Designing a minibinder for a bacterial Crp/Fnr family regulator

A largely helical surface that mixes greasy and polar groups poses a chemical problem: a binder gains by pushing water off the first kind, but must compensate the second for the water they lose. Our target, a bacterial Crp/Fnr family transcriptional regulator, offers such a surface. Every structure and binding outcome here comes from computation rather than experiment.

The target sequence is: MPDGKRLRSLFHSLSESRQQALLDFAEFLAGKESADRAVAPPAEPLPIPRPAQENVVKAIQRLMQTYPMLDRNRIFHEASGQMTRHLVHGVAAAEAIDELERIFARQYQQHLESLTKDIEAS

The starting binder, 70 residues long, is: GPSPEDRRRHREIRRLAREFFERYGRTLREKMGFEREEFIREFVEGAVKYPGMSAEERLEYLAEYVEMLQ

Predicted structure:
């Protein structure tokens, strides 16, 4: 159980520089707590440019960073299909990546539509 | 029909696919929907049909992806 009396006692037993370090760390943790409470992922895709050269795994990682608002399980289901096409069935990387870009964009549009539908239902 | 050399290569690819499934089979089954014999058959067929990327290279990339899923 956290104990404020114990924390206060420890604080007063420290030098000033270590007291400041403890306060700095506590402020850091409090900031993380507020950030954890505050926020859904960004509403809009992040502007991450497509590299001239990338493999399909890197493309999936980039697209997941581009669309952090999308449900990871649904994304992995679609991405696994393109990985299978590429690495098991021999489809070219560029073709699989092009399809992944379309899949993520479509999932984003569906995400926006679900938000509109939730507003209308409320 | 396939040459003796081709048959030896196909057996090697099948062995690689089996070893891969032993290591990653839980994820292949749970996240990618493969059963063991299905994966092995389809992987061998694809690697034979599309030899531009070797079976070893395919499995290296597939391992990287499977580990991201875990």
């Amino acid at each position: 159980m956290p104990d404020g009396k114990r924390l206060r006692s420890l604080f007063h037993s420290l030098s000033e520089s270590r007291q400041q370090a403890l306060l700095d760390f506590a402020e850091f943790l409090a900031g993380k707590e507020s950030a954890d409470r505050a926020v859904a992922p960004p509403a809009e895709p992040l502007p991450i440019p497509r590299p001239a050269q990338e493999n399909v795994v890197k493309a999936i990682q980039r697209l997941m960073q581009t669309y952090p608002m999308l449900d990871r399980n649904r994304i992995f289901h679609e991405a696994s299909g393109q990985m299978t096409r590429h690495l098991v069935h021999g489809v070219a990387a560029a073709e699989a990546i092009d399809e992944l870009e379309r899949i993520f964009a479509r999932q984003y549009q569906q995400h926006l539509e679900s938000l509109t539908k939730d507003i209308e239902a409320s | 029909g396939p040459s003796p050399e081709d048959r030896r290569r196909h057996r090697e690819i099948r062995r690689l696919a089996r070893e891969f499934f032993e290591r990653y089979g839980r994820t292949l089954r749970e996240k990618m929907g493969f059963e063991r014999e299905e994966f092995i058959r389809e992987f061998v067929e694809g690697a034979v049909k599309y030899p531009g990327m070797s079976a070893e290279e395919r499995l290296e990339y597939l391992a990287e992806y499977v580990e991201m899923l875990q």

Each mutant is made from the incumbent, the best design so far, and every edit is to the binder. The starting design has no dependable predicted placement on the target, and without one we can discuss side-chain chemistry but cannot assign contacts.

What happens to binding when the binder carries F34->Y and E42->V? It probably deteriorates. A loop ring gains a hydroxyl and helix 2 loses a negative charge, but there are no reliable contacts to explain the result. The start remains the incumbent.

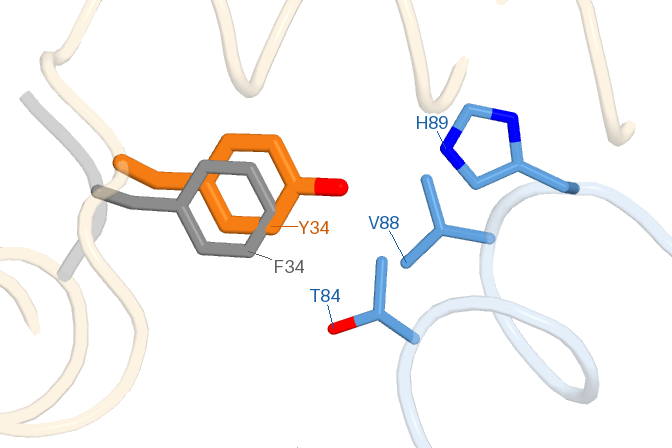
Binder edit F34->Y is shown with target T84, V88 and H89, with the old side chain gray, the new one orange and target residues blue. Only one of the repeated predictions is pictured each time, with dashes for its possible hydrogen bonds; the description keeps to bonds found in a majority of the models.

Would F43->M with M68->L be a step backward? No, the prediction is more like standing still. Both edits, in helices 2 and 3 respectively, exchange one hydrophobic side chain for another. The placement stays uncertain, and we keep the incumbent.

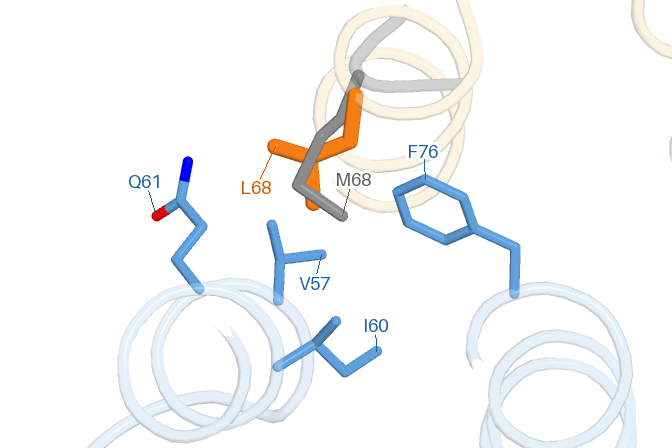
Binder edit M68->L is shown with target V57, I60, Q61 and F76.

Do E64->M and Y65->S make this binder stickier? No, it is predicted to be less sticky. Helix 3 gives up a charge and a large aromatic ring without finding a definite position on the target, and both edits are dropped.

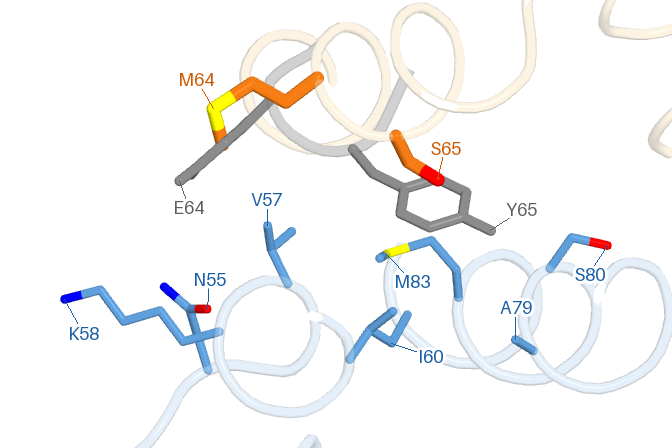
Binder edits Y65->S and E64->M appear with target N55, V57, K58, I60, A79, S80 and M83.

Do F43->Y and Y65->L disrupt association with the target? Yes, modelled association suffers. Helix 2 gains a hydroxyl, while helix 3 trades an aromatic ring for a smaller, branched hydrocarbon. We cannot tell which matters, and neither is kept.

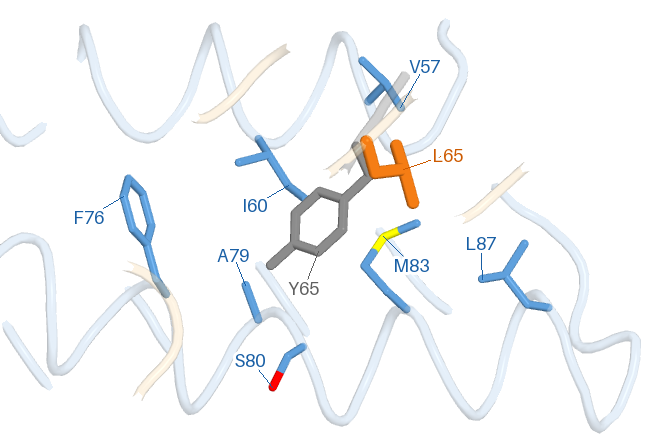
Binder edit Y65->L appears with target V57, I60, F76, A79, S80, M83 and L87.

How does binding respond to E42->A and E64->N? It probably weakens, so the incumbent stays. Helices 2 and 3 each lose a carboxylate, but with no trustworthy arrangement of the two proteins we cannot point to a broken salt bridge.

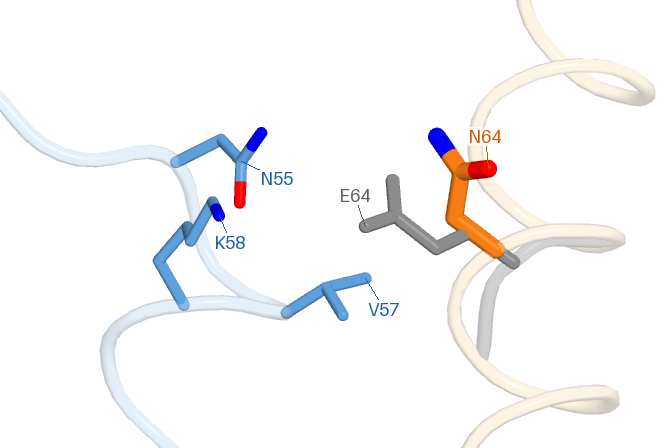
Binder edit E64->N is drawn with target N55, V57 and K58.

Would F34->V and R58->I set this binder back? Yes, predicted binding worsens. The loop side chain shrinks, and a long, charged one in helix 3 becomes branched and greasy. The docking remains unresolved, and both edits are discarded.

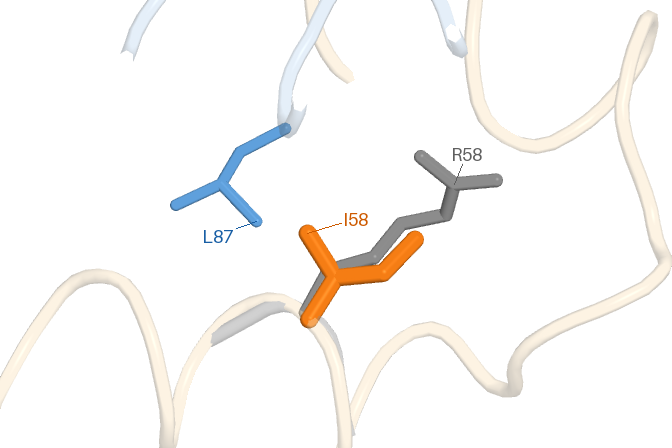
Binder edit R58->I is shown with target L87, with the old binder laid onto the new pose.

Is the binder stickier with M32->Y, E42->K and Y61->H? No, it is computed to be less sticky. Helix 1 gains a ring, a charge in helix 2 reverses, and a ring in helix 3 becomes smaller and more polar. Their effects cannot be separated, and none carries forward.

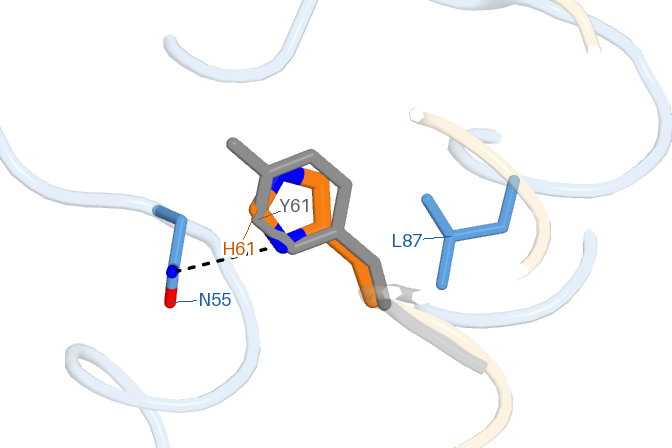
Binder edit Y61->H appears with target N55 and L87.

Do R58->F and E64->K interfere with association? Yes, according to the prediction. Helix 3 loses a positive charge at one position and gains one in place of an acid at another. No settled contacts tell us why this hurts, and the incumbent stands.

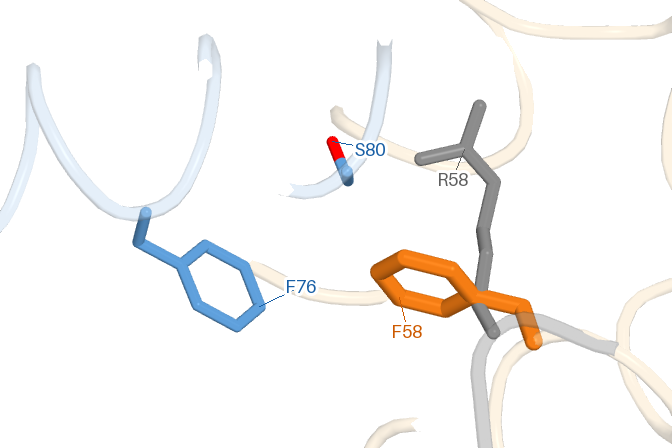
Binder edit R58->F is shown with target F76 and S80, with the old binder superimposed on the new pose.

What do L62->V and Y65->W do to binding? It probably deteriorates, and both are dropped. Valine generally suits a helix less well than leucine, and tryptophan needs more room than tyrosine, though either explanation is conjecture here.

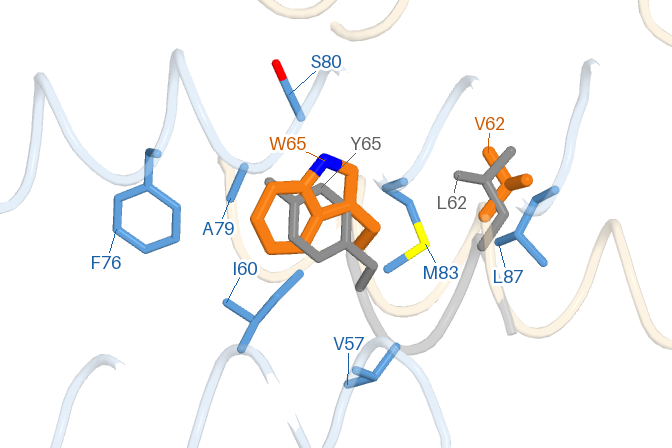
Binder edits Y65->W and L62->V appear with target V57, I60, F76, A79, S80, M83 and L87.

Would K31->S with Y65->I be a step backward? Yes, binding is expected to worsen. Helix 1 loses a long, charged side chain, and helix 3 loses a ring and its hydroxyl. The interface is still undefined, so we return to the incumbent without a structural explanation.

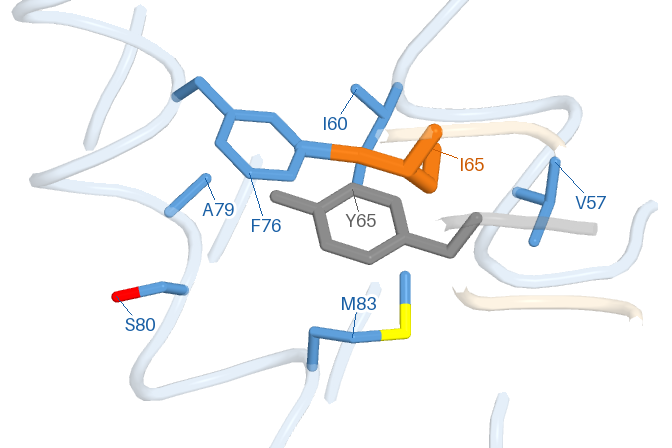
Binder edit Y65->I is drawn with target V57, I60, F76, A79, S80 and M83.

Do E42->D, Y65->E and M68->R tighten the binder's grip? No, the predicted grip loosens, and none is retained. An acid in helix 2 shortens while two largely hydrophobic side chains in helix 3 become charged. Charges are costly to bury, but we cannot tell whether these are buried.

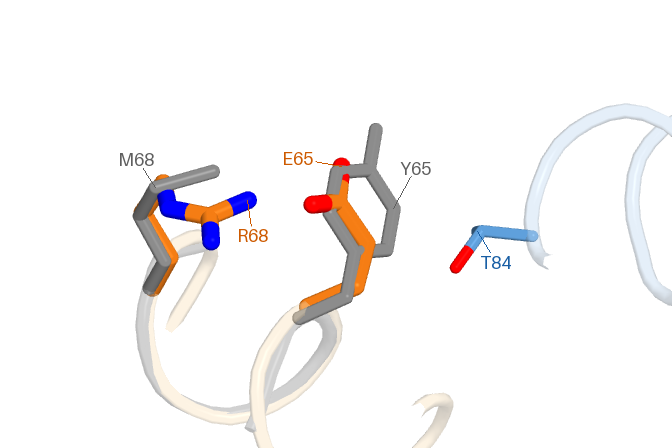
Binder edits Y65->E and M68->R are shown with target T84, with the old binder laid onto the new pose.

Do D6->E, G46->N and Y65->W disrupt association? Yes, computed association is poorer. Each of the three helices receives a larger residue, yet the binder finds no convincing resting place, leaving the cause open and the incumbent unchanged.

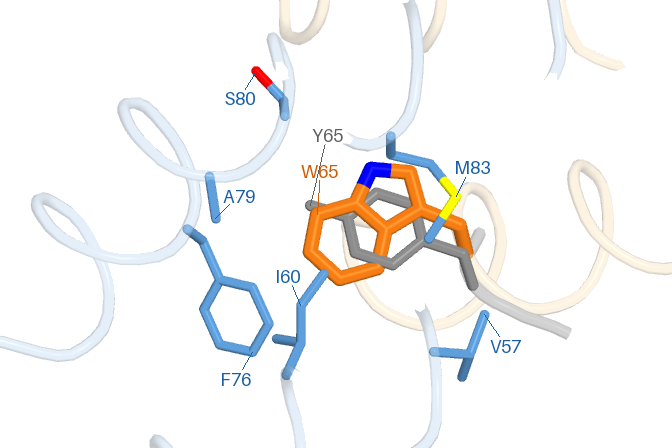
Binder edit Y65->W appears with target V57, I60, F76, A79, S80 and M83.

What happens when the binder carries R58->P and Y61->H? Binding probably declines, and neither edit survives. Proline lacks the backbone hydrogen that helical bonding needs and may distort helix 3, although the histidine could also contribute.

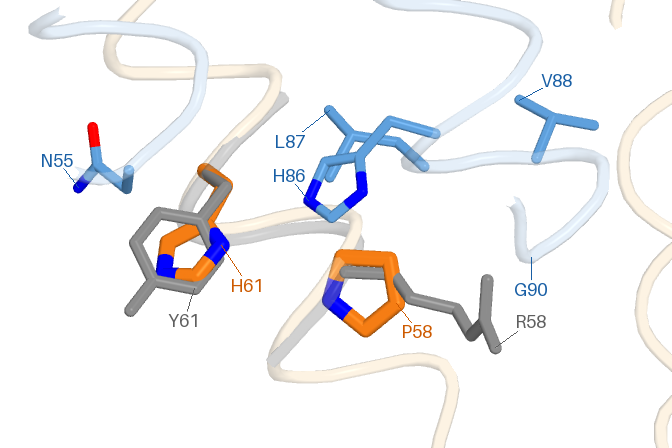
Binder edits Y61->H and R58->P appear with target N55, H86, L87, V88 and G90.

Would V44->F and Y61->E set the binder back? No, they are a large step forward in predicted binding, and this mutant becomes the incumbent. We now have a well-defined complex. Binder E61, in helix 3, lies against target N55, V57 and L87 and hydrogen-bonds to the backbone of target V56 and V57.

Those two valines begin a helix, where backbone NH groups lack their usual partners. A carboxylate can accept hydrogen bonds from both, which plausibly explains why glutamate would suit the spot better than tyrosine or histidine. Binder F44, in helix 2, makes no lasting contact with the target, but it could help by stabilizing the binder's fold, so the credit belongs to the pair.

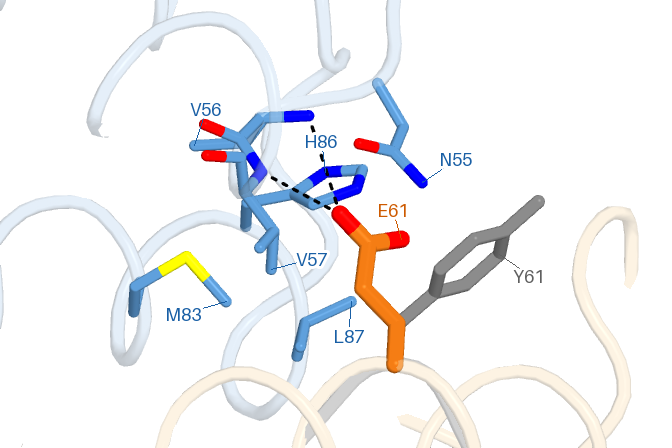
Binder edit Y61->E is drawn with target N55, V56, V57, M83, H86 and L87.

Do F39->W and M68->L make this binder stickier? Yes, it is predicted to be stickier, and both edits join the incumbent. In helix 2, binder F39 has no consistent partner on the target, whereas the larger W39 just grazes target V88. In helix 3, binder M68 rests against target Q61 and F76, while L68 keeps only F76.

Leucine is less flexible than methionine and may settle against that aromatic ring at lower cost. Still, these small contact changes do not clearly explain the gain, and neither edit is tested alone.

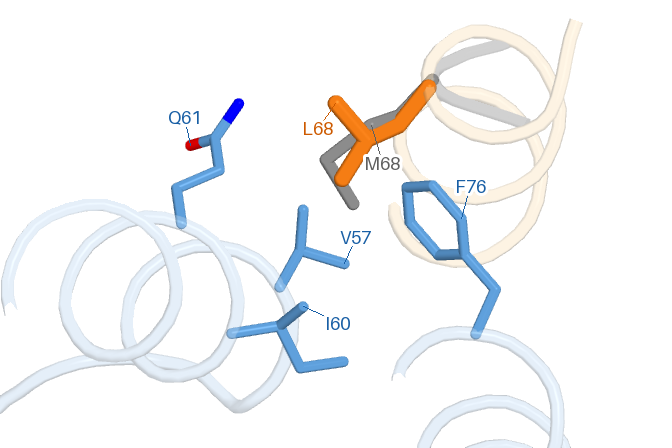
Binder edit M68->L appears with target V57, I60, Q61 and F76.

Do K31->E, F34->Q and E61->T disrupt association? Yes, modelled association is severely disrupted, and the incumbent stays. Binder position 31 loses its glancing touch on target S80, and position 34 loses its packing against target T84. Binder T61 still meets target L87, but the contacts with target N55 and V57 and the backbone hydrogen bonds to V56 and V57 disappear.

Threonine is probably too short to stand in for glutamate, and it lacks the charge, though the other edits may share the blame. Elsewhere, binder E42 loses its hydrogen bond to target H89. New contacts from binder M53 to target H86 and from binder L68 to target I60 evidently do not compensate.

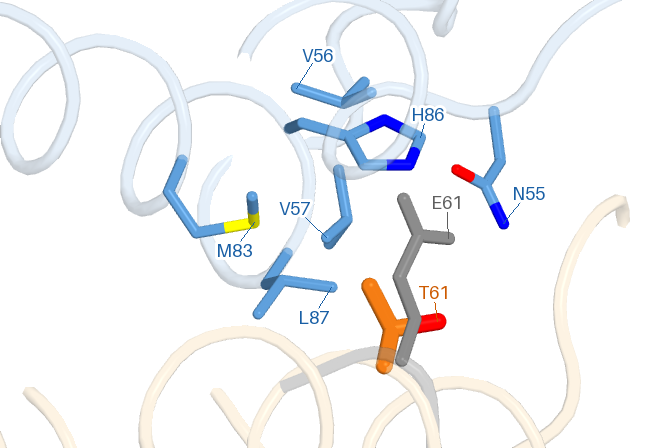
Binder edit E61->T is shown with target N55, V56, V57, M83, H86 and L87.

What happens to binding with E42->L, F43->M and G46->A? It probably improves, and all three helix 2 edits carry forward. Binder position 42 exchanges a hydrogen bond to target H89 for packing against target V88. Binder A46 also presses on that valine, which G46 only brushes, while M43 skims target L87 and V88 much as F43 does.

A reasonable inference is that the leucine and the alanine's methyl group together shield a greasy side chain from water. Valine and alanine at position 42 appear in earlier losing mutants, so hydrophobicity there is no guarantee. The surroundings adjust too: binder Y50 gains a hydrogen bond to the backbone of target H89, binder R58 settles against target L87, and binder E61 shifts its packing from target L87 to M83.

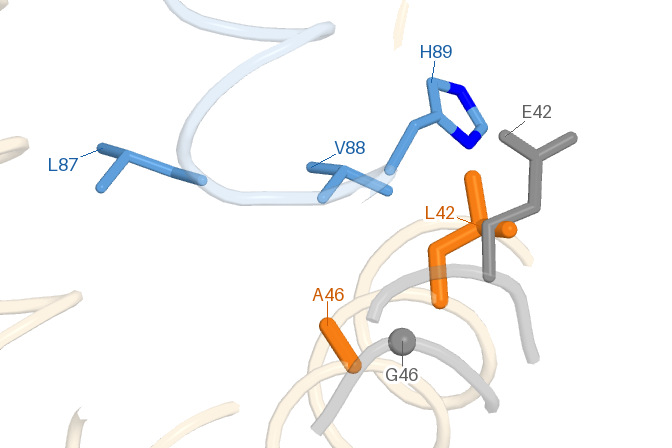
Binder edits E42->L and G46->A appear with target L87, V88 and H89.

Would M32->N with Y65->M be a step backward? Yes, predicted binding worsens greatly, and both are rejected. In the incumbent, binder M32 leans on target S80. Binder Y65 nestles among target I60, F76, A79, S80 and M83, and hydrogen-bonds to the backbone of F76 and S80 and to the S80 side chain.

The mutant no longer has a reliable placement at all. Methionine offers neither tyrosine's flat ring nor its hydroxyl, a likely reason for the loss, although the shorter, polar asparagine in helix 1 may matter too.

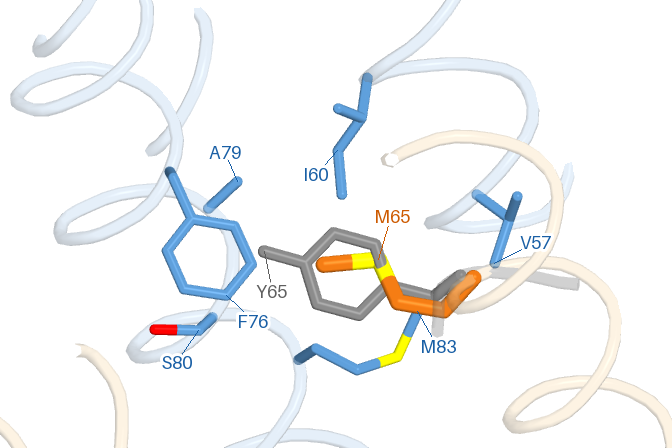
Binder edit Y65->M is drawn with target V57, I60, F76, A79, S80 and M83.

The best design overall carries F39->W, E42->L, F43->M, V44->F, G46->A, Y61->E and M68->L. It has a confidently modelled interface and is predicted to bind far better than the start.

Its sequence is: GPSPEDRRRHREIRRLAREFFERYGRTLREKMGFEREEWIRLMFEAAVKYPGMSAEERLEELAEYVELLQ

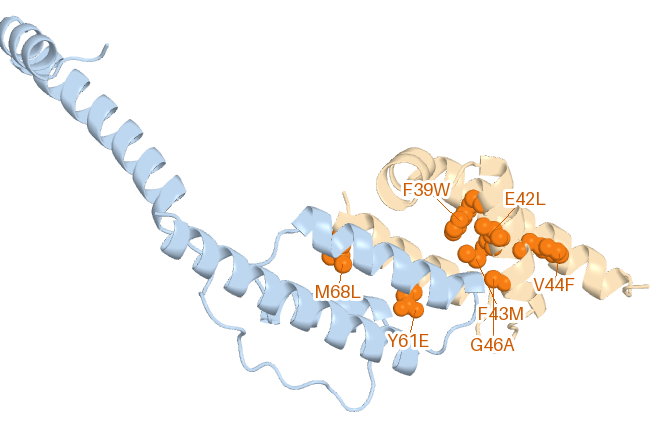
The whole final complex shows the target in pale blue and the binder in pale orange, with side chains that differ from the start as orange spheres.

So what does this target want from a binder? The predictions favor two anchors on binder helix 3: a glutamate at 61 to reach the backbone of target V56 and V57, and a tyrosine at 65 to combine packing and hydrogen bonding around target F76 and S80. Beside them, binder E64 forms a salt bridge with target K58, and binder L68 and L69 cover target F76, with L68 also reaching target Q61 in the final model.

The predictions also favor a hydrophobic rim, with binder L42 and A46 on target V88, binder M53 and L62 on target L87, binder F34 on target T84, and binder M32 on target S80. Binder R58 and Y50 add hydrogen bonds to the backbone of target L87 and H89, respectively.

They disfavor shortening binder E61 to threonine or replacing binder Y65, where small, aliphatic, acidic and larger aromatic substitutes all appear in poorer mutants. The replacements tried at binder M32, F34, R58, L62 and E64 also accompany losses. Because those edits always come with others, and mostly without a defined complex, the warnings are provisional. The favored binder keeps its hydrogen bonds to the target's backbone and surrounds them with close hydrophobic packing.